A tyrosine, with a broad ring to lean against and a hydroxyl for hydrogen bonding, stands out among the helices of this site. It belongs to an HTH luxR-type domain-containing protein from Candidatus Roizmanbacteria, the target of a 69-residue minibinder. Every structure and outcome here is a model's prediction, and none is a laboratory measurement.

The target sequence: MQVLSDKEVIIRIKNGEIDYFAHIVKRYTKRIYNYVFKKISNREDVEDIVQNSFVQLYKAVGRLDQDKQVLPYLYEIVRNEMKMFWRARKASIPLDEEIASEEKEEYPETDLIEKQLVRLPKEQRKALKLVSEGYSYKEIAKYLSRPINTVRTIIRRARLRLSKLKTHEKT

The starting binder: MKEKKRFSKRLMRSIKKFGLSAKEALHILKNQLERMIEMHGSSIKKNLLEKLNSKPNATIKEMEEILFS

Predicted complex (target, then binder):
Amino acid sequence: MQVLSDKEVIIRIKNGEIDYFAHIVKRYTKRIYNYVFKKISNREDVEDIVQNSFVQLYKAVGRLDQDKQVLPYLYEIVRNEMKMFWRARKASIPLDEEIASEEKEEYPETDLIEKQLVRLPKEQRKALKLVSEGYSYKEIAKYLSRPINTVRTIIRRARLRLSKLKTHEKT
Amino acid sequence: MKEKKRFSKRLMRSIKKFGLSAKEALHILKNQLERMIEMHGSSIKKNLLEKLNSKPNATIKEMEEILFS
Repeated sequence: MQVLSDKEVIIRIKNGEIDYFAHIVKRYTKRIYNYVFKKISNREDVEDIVQNSFVQLYKAVGRLDQDKQVLPYLYEIVRNEMKMFWRARKASIPLDEEIASEEKEEYPETDLIEKQLVRLPKEQRKALKLVSEGYSYKEIAKYLSRPINTVRTIIRRARLRLSKLKTHEKT
Repeated sequence: MKEKKRFSKRLMRSIKKFGLSAKEALHILKNQLERMIEMHGSSIKKNLLEKLNSKPNATIKEMEEILFS
């Protein structure tokens, strides 16, 4: 299997060479799987989410601007699939403590980490988002136009600050 | 540890919803099985892949029958 850029793969798929989609699947499945698995521990559910995400990506990639990056777009699809998974799970979970604790939050559950992320400096937030999306530090360094050692420092500081925010948010 | 559902029926619904051809669907399913076999190993998934490989002209209905029977 040749090492083709995502742009080259997209161009070939747009020209009807659908077998080239295998390059995308092979390139990103493990990264996407690991990302979802950090948030959903049941392996079969993770596989379901990953598989559905690639079907949706395949359908979209033929319409995608070839200058767009595939991986960020794939992550948008994956996040939507996880939201649908959690929505369906909440609907079927027997939440026994009914309103006893009540004062349910208005914000969607998925926003908890996002609320904490907006408190980070902009560059730290962007770096953490890229890490959570499975980008390597080398890829992040290229994206941020920073030396890789600087990226390591940015991510370390971001994780420390986020950890302190999570501790304060816990009741 | 029941692995009764190797693939969600949602996957097949998505394939139908997006109007994928049988060739497209088969290609995607086989690629995804191959990746999961590489990552986790699974005699069940290997058997499913073998069945799909034996029917290169499978319809979407036949693919469902293989995956969920």

That tyrosine is Y58. Names in this form always mean target residues, while binder residues go by position. The binder's first helix lies near N52 and V55, and its second runs from Y58 and F21 toward Y33. Each candidate is compared with the parent, the best design so far.

M at position 39, in the second helix, rests against K30 and Y33. What does M to K at position 39 do to complex formation?

Prediction: Complex formation is strongly disfavoured. The model cannot place this candidate reliably. Lysine probably brings unwelcome positive charge beside K30, where methionine offers a neutral, greasy surface. The parent stays.

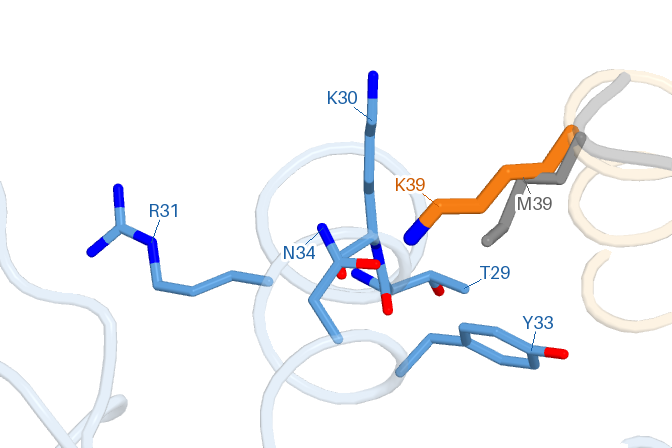
M to K at position 39 near target K30 and Y33, with the old side chain gray, the new one orange and target residues blue. The close-ups each come from a single predicted structure, whose polar contacts are dashed; the description keeps to bonds found in a majority of the models.

Suppose we introduce R to K at position 10, F to L at 18 and E to Q at 24. The arginine forms salt bridges with D48 and E81, the phenylalanine lies against Q56 and K59, and the glutamate hydrogen-bonds to Y58 and touches I18. What happens to binding?

Prediction: It probably weakens. No dependable pose emerges, and the parent stands. Each substitution looks conservative, but together they give up reach, a ring and a charge, and we cannot tell which matters.

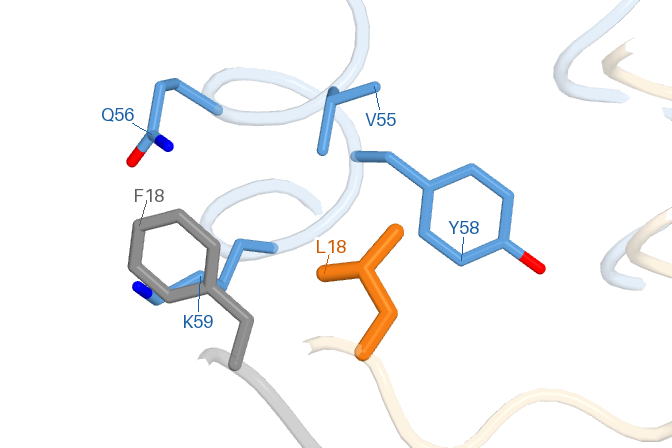
F to L at position 18, near target Q56 and K59.

S at position 14, in the first helix, hydrogen-bonds to N52. How would S to T at position 14 change the interaction?

Prediction: It would strengthen it. Threonine keeps that bond, adds one to Q51, and nestles against Q51 and V55. Its extra methyl group plausibly supplies packing without sacrificing the hydroxyl. Elsewhere, position 6 gains a salt bridge with E44, while position 8 lets go of D48 and position 11 of N52. This candidate becomes the parent.

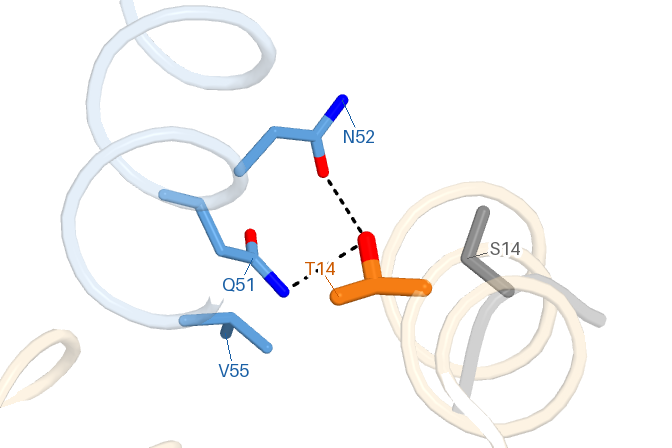
S to T at position 14, beside target Q51, N52 and V55.

Now take R to I at position 10, L to I at 20 and R to E at 35. In the parent, position 10 meets E44 and D48 and pairs with E47, position 20 touches V55, and position 35 stretches across V25, K26 and T29. Is this positive, negative or null for affinity?

Prediction: Negative, most likely. Position 10 only grazes N52, position 20 moves to Y58, and position 35 loses V25. A new salt bridge from position 34 to K26 apparently fails to compensate, and the candidate is dropped.

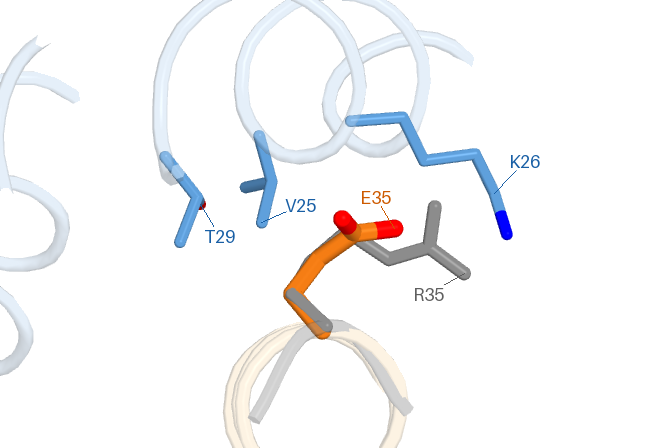
R to E at position 35, near target V25, K26 and T29.

Consider T to N at position 14, H to Y at 27, L to H at 29 and H to M at 40. The threonine engages Q51, N52 and V55, and position 27 bonds to the I18 backbone and touches D19. The leucine brushes Q51, and position 40 hydrogen-bonds to Y33. Does this set weaken binding?

Prediction: Yes, it does. The new tyrosine bonds to the backbone of D19 and A22, and position 29 settles against Q51. But asparagine loses Q51, and methionine touches Y33 without a hydrogen bond. Those losses may outweigh the gains. We keep the parent.

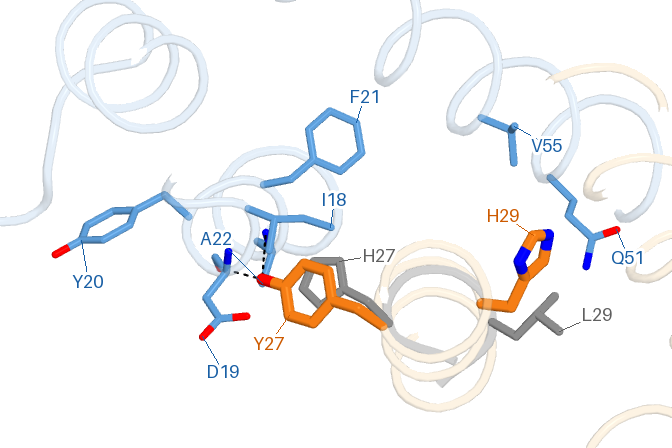
H to Y at position 27 and L to H at 29, with target D19, F21, A22 and Q51.

The histidine at position 40 both leans on Y33 and hydrogen-bonds to it. Would H to K at position 40, alone, be a step backward?

Prediction: Yes, binding worsens sharply. The model finds no convincing arrangement. A compact ring probably suits Y33 better than a flexible chain does, and the positive charge may sit badly near R43. Histidine stays.

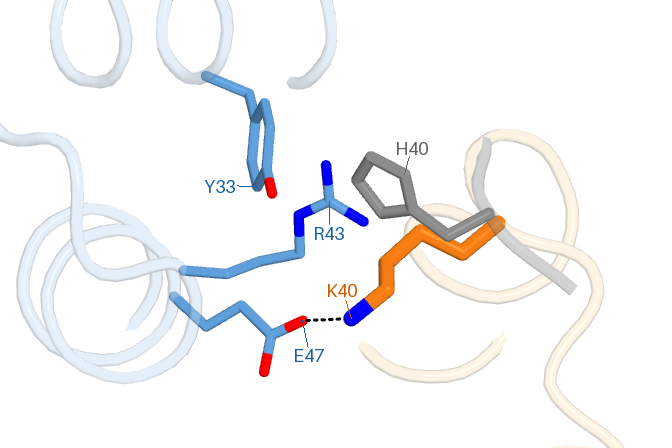
H to K at position 40, near target Y33, R43 and E47.

Q at position 32, midway along the second helix, touches Q51 and hydrogen-bonds to its backbone. What does Q to Y at position 32 do to complex formation?

Prediction: Complex formation is disfavoured. Tyrosine lies against V50 and Q51 and bonds to the E47 backbone instead, while position 36 loses V50. The hydroxyl may be awkward to accommodate, though the contacts give no clear explanation. The parent is unchanged.

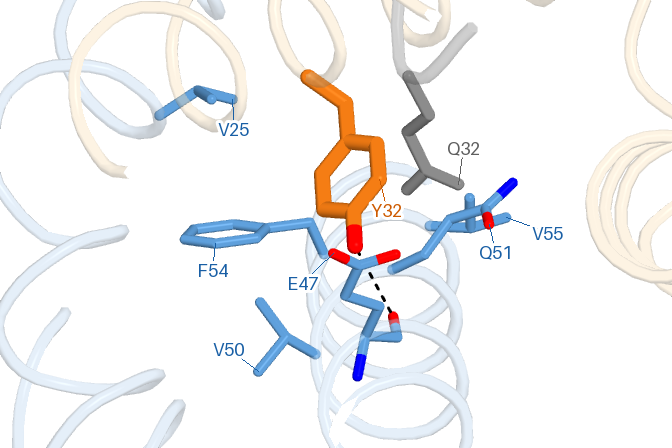
Q to Y at position 32, near target E47, V50 and Q51.

Suppose we make H to A at position 27, M to R at 36 and H to S at 40. These residues currently meet I18 and D19; Y33, E47 and V50; and Y33, respectively. What becomes of binding?

Prediction: It probably weakens a great deal. No trustworthy pose remains. Removing both rings while charging a greasy position likely undermines the second helix's fit, though the blame cannot be divided. The parent stays.

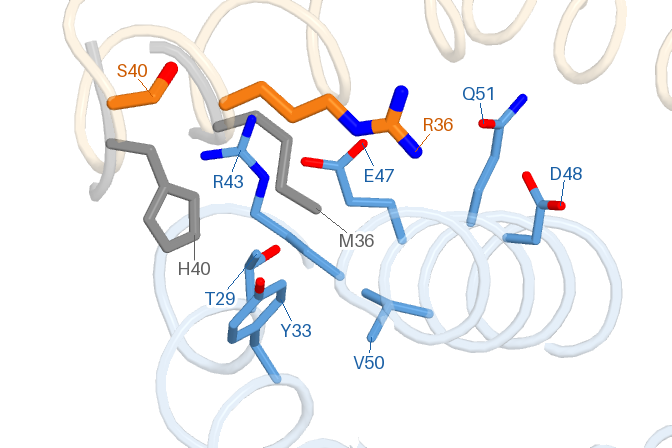
M to R at position 36 and H to S at 40, near target Y33, E47 and V50.

Next come Q to F at position 32, R to V at 35 and M to I at 63. The glutamine bonds to the Q51 backbone, the arginine spans V25, K26 and T29, and the methionine, in the fourth helix, has no lasting target contact. How would these change the interaction?

Prediction: They would strengthen it. Phenylalanine spreads over E47, V50 and Q51, valine retains K26 and T29, and position 63 remains uninvolved. Position 27 gains A22. Position 36 loses V50, just as it does with tyrosine at 32, so that loss alone hardly explains the earlier setback. A ring without a hydroxyl may fit better, or removing positive charge near K26 may help. All three substitutions carry forward.

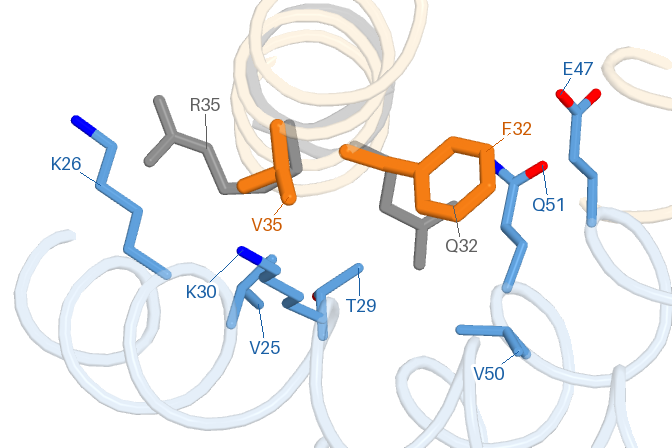
Q to F at position 32 and R to V at 35, with target K26, T29, E47, V50 and Q51.

Take L to A at position 11, F to Y at 18 and L to Y at 20. Position 11 skims Q51, position 18 covers N52, V55 and Q56, and position 20, in the loop between the first two helices, touches V55. Positive, negative or null for affinity?

Prediction: Positive, most likely. Alanine tucks against Q51, and position 18 lies along Q56 and K59. The tyrosine at 20 contacts V55, Y58 and K59 and hydrogen-bonds to the backbone of V55 and K59. Position 8 gains a bond to Q51, while position 10 leaves E44 and E47. The loop tyrosine's mix of packing and bonding is an attractive explanation, but it is not tested alone. This is the new parent.

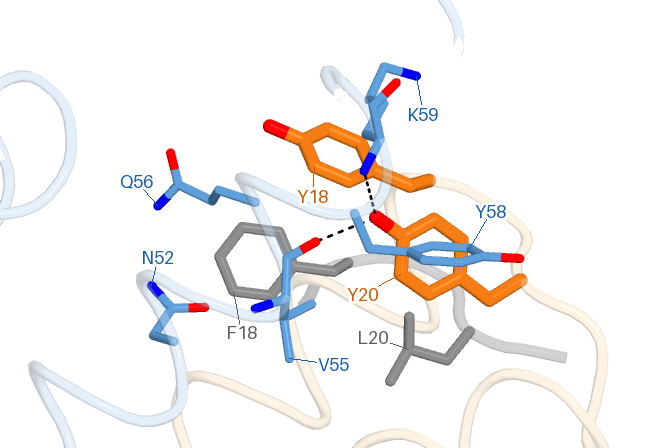
L to Y at position 20 and F to Y at 18, near target V55, Q56, Y58 and K59.

Consider A to S at position 11, I to K at 15 and F to K at 32. The alanine touches Q51, the isoleucine V55, and the phenylalanine T29, E47, V50 and Q51. Do these weaken binding?

Prediction: Yes, severely. The model cannot settle on a placement. All three make nonpolar contacts polar, and burying lysine beside V50 or V55 is probably costly. We keep the parent.

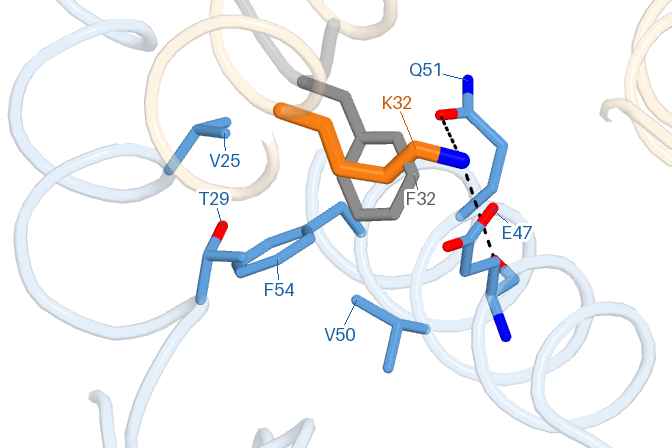
F to K at position 32, near target T29, E47, V50 and Q51.

Now try K to Y at position 5, R to N at 10, I to L at 28 and K to E at 61. Neither lysine holds on to the target. The arginine pairs with D48 and E81 and touches N52, and the isoleucine sits against F21 and Y58. Would this be a step backward?

Prediction: No, a step forward. Tyrosine, in the opening loop, reaches E44. Asparagine hydrogen-bonds to D48 and still touches N52, leucine keeps F21 and Y58, and position 61 stays out of contact. Position 15 loses V55. The salt bridges at position 10 thus appear dispensable in this setting, though no single substitution earns the credit. All four enter the parent.

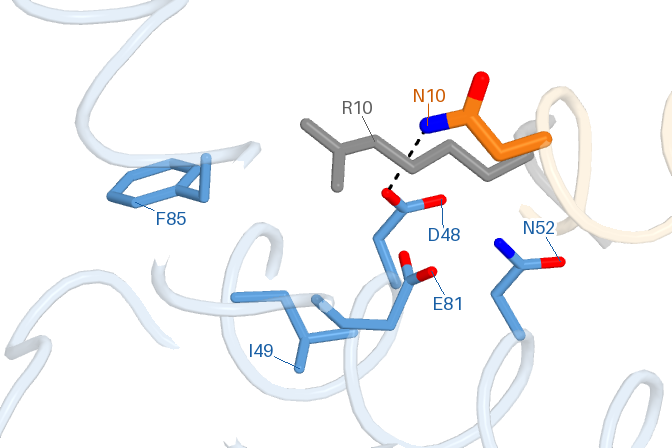
R to N at position 10, near target D48, N52 and E81.

With that tyrosine resting on E44, what does Y to E at position 5 do to complex formation?

Prediction: Complex formation is strongly disfavoured. Glutamate finds no stable partner, positions 8 and 11 lose Q51, and position 10 loses its hydrogen bond to D48. New salt bridges from position 6 to D45 and D48 do not rescue it. The acidic patch probably repels glutamate, unsettling the neighbouring stretch. Tyrosine stays.

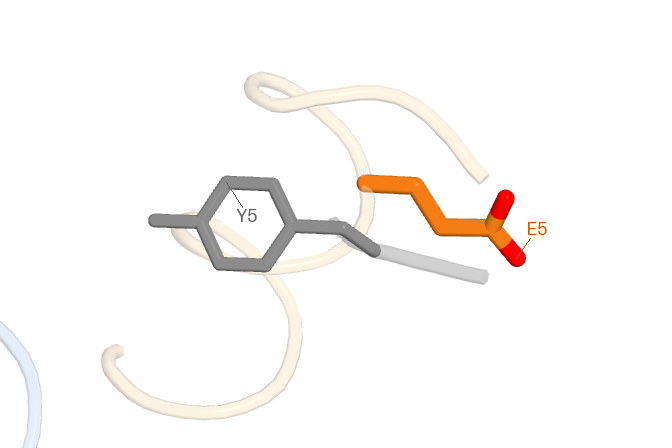
Y to E at position 5, with no target residue close enough to be drawn.

Suppose we introduce Y to E at position 18, E to D at 24 and F to Q at 32. The tyrosine lies along Q56 and K59, the glutamate bonds to Y58, and the phenylalanine covers T29, E47, V50 and Q51. What happens to binding?

Prediction: It probably weakens greatly. Position 18 gains a salt bridge with K59 but loses Q56, and aspartate preserves the bond to Y58. Glutamine retains only Q51, although position 36 regains V50. The lost aromatic surface seems to matter more than the new charge pair. The parent stands.

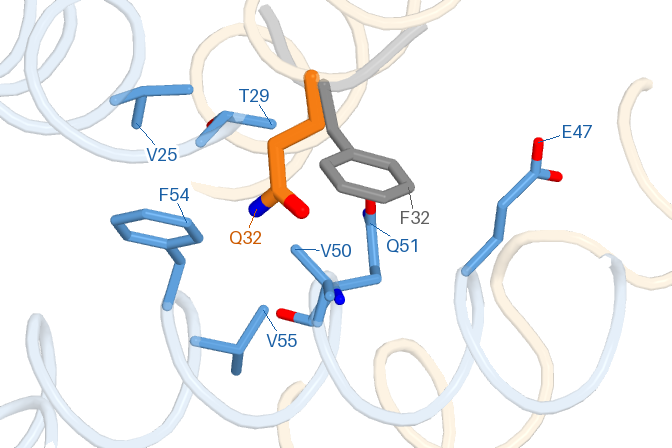
F to Q at position 32, near target T29, E47, V50 and Q51.

S at position 8, just before the first helix, hydrogen-bonds to Q51. How would S to L at position 8 change the interaction?

Prediction: It would weaken it. Leucine only grazes Q51, and position 5 slips off E44, although position 7 picks up E47 and position 23 picks up I18. A small hydroxyl likely positions this loop better than a bulky hydrocarbon does. Serine stays.

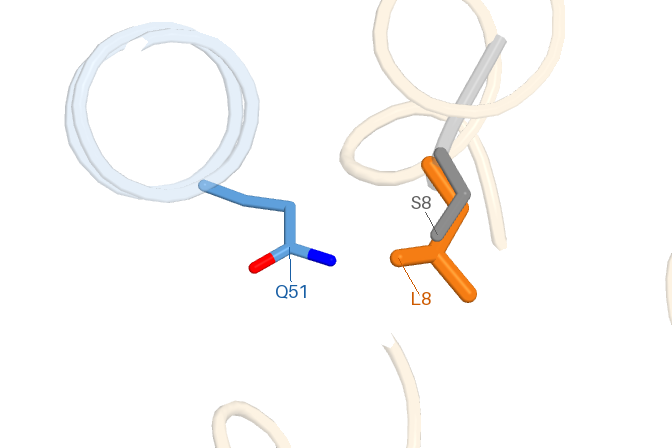
S to L at position 8, beside target Q51.

Take M to V at position 1, Y to W at 5, L to Q at 29 and F to A at 32. The methionine has no regular partner, the tyrosine touches E44, the leucine brushes Q51, and the phenylalanine spans T29, E47, V50 and Q51. Positive, negative or null for affinity?

Prediction: Strongly negative, most likely. The binder shifts on the target. Valine and tryptophan make no lasting contact, glutamine still only brushes Q51, and alanine keeps Q51 alone. Position 8 loses its bond to Q51, and position 36 loses Y33. Emptying the space at 32 is a plausible cause, as is losing E44. The candidate is set aside.

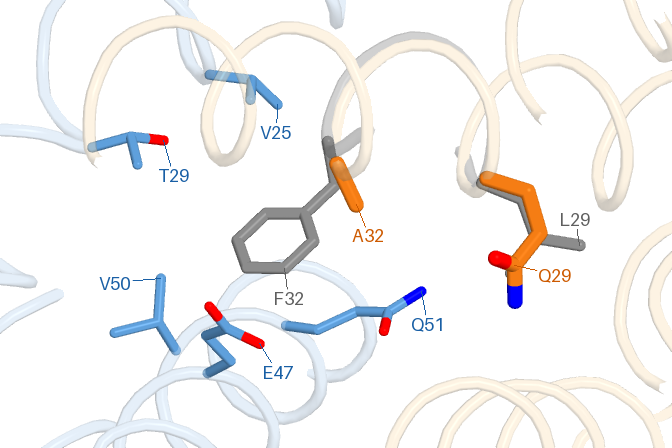
F to A at position 32 and L to Q at 29, near target T29, V50 and Q51.

Consider N to Q at position 31, E to V at 34, M to Q at 39 and K to E at 45. Position 31 meets A22 and V25, 34 skims K26, 39 rests on K30 and Y33, and 45, in the third helix, forms a salt bridge with E47. Does this set weaken binding?

Prediction: Yes, markedly. No credible pose appears. Reversing the charge opposite E47 and again making position 39 polar are both reasonable suspects. The parent remains.

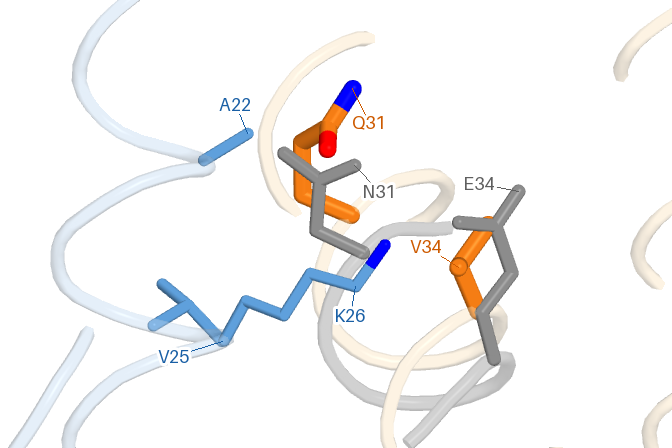
N to Q at position 31 and E to V at 34, near target A22, V25 and K26.

Now make I to A at position 15, E to Q at 24, L to Y at 28 and H to N at 40. The isoleucine lightly touches V55, the glutamate bonds to Y58, the leucine fits against F21 and Y58, and the histidine meets Y33 and R43. Would this be a step backward?

Prediction: Yes, binding worsens drastically. The model cannot dock it with any certainty. Tyrosine may crowd F21 and Y58, and position 40 again loses its ring, but these effects cannot be separated. The parent is retained.

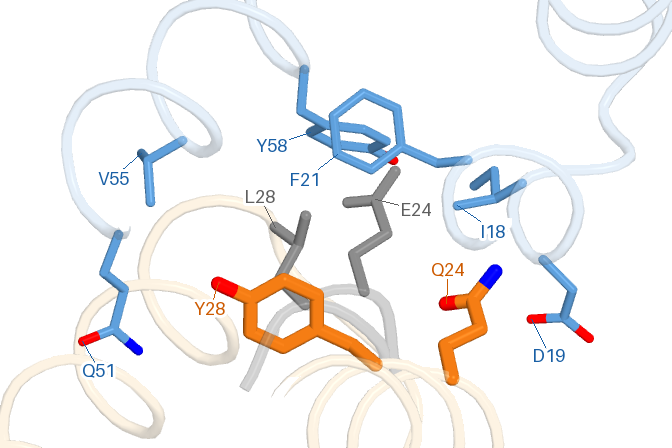
L to Y at position 28 and E to Q at 24, near target F21 and Y58.

The best design overall is the twelfth candidate, which has a confidently modelled interface and is predicted to bind far better than the starting binder.

Its sequence: MKEKYRFSKNAMRTIKKYGYSAKEALHLLKNFLEVMIEMHGSSIKKNLLEKLNSKPNATIEEIEEILFS

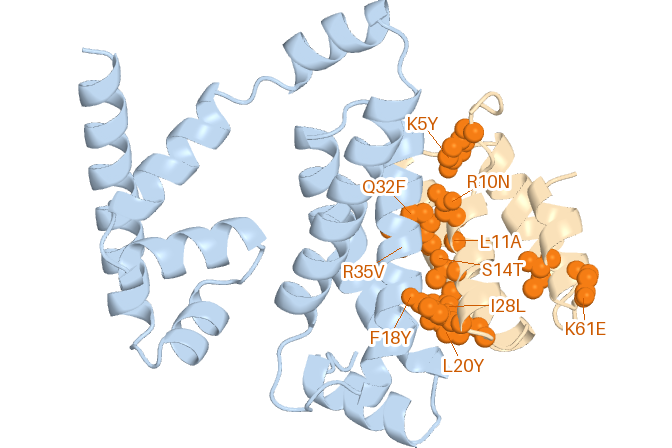
The whole final complex, with the target pale blue, the binder pale orange and side chains that differ from the start as orange spheres.

So what does this target want? Along the binder's second helix, the predictions favour largely nonpolar packing: leucine at 28 against F21 and Y58, phenylalanine at 32 over V50, valine at 35, and methionines at 36 and 39 beside Y33, with histidine at 40. Around Y58 and K59, they favour tyrosines at 18 and 20 and a hydrogen-bonding glutamate at 24. Near Q51, N52 and D48, they favour small side chains: serine at 8, asparagine at 10, alanine at 11 and threonine at 14. Tyrosine at 5 and lysine at 45 meet the acidic E44 and E47.

The clearest evidence comes from single substitutions, which support threonine at 14 and argue against glutamate at 5, leucine at 8, tyrosine at 32 and lysine at 39 or 40. The other preferences rest on grouped changes and modelled contacts. Taken together, the predictions favour keeping position 32 filled and nonpolar, keeping like charges apart, and not trading well-fitted packing for an extra salt bridge.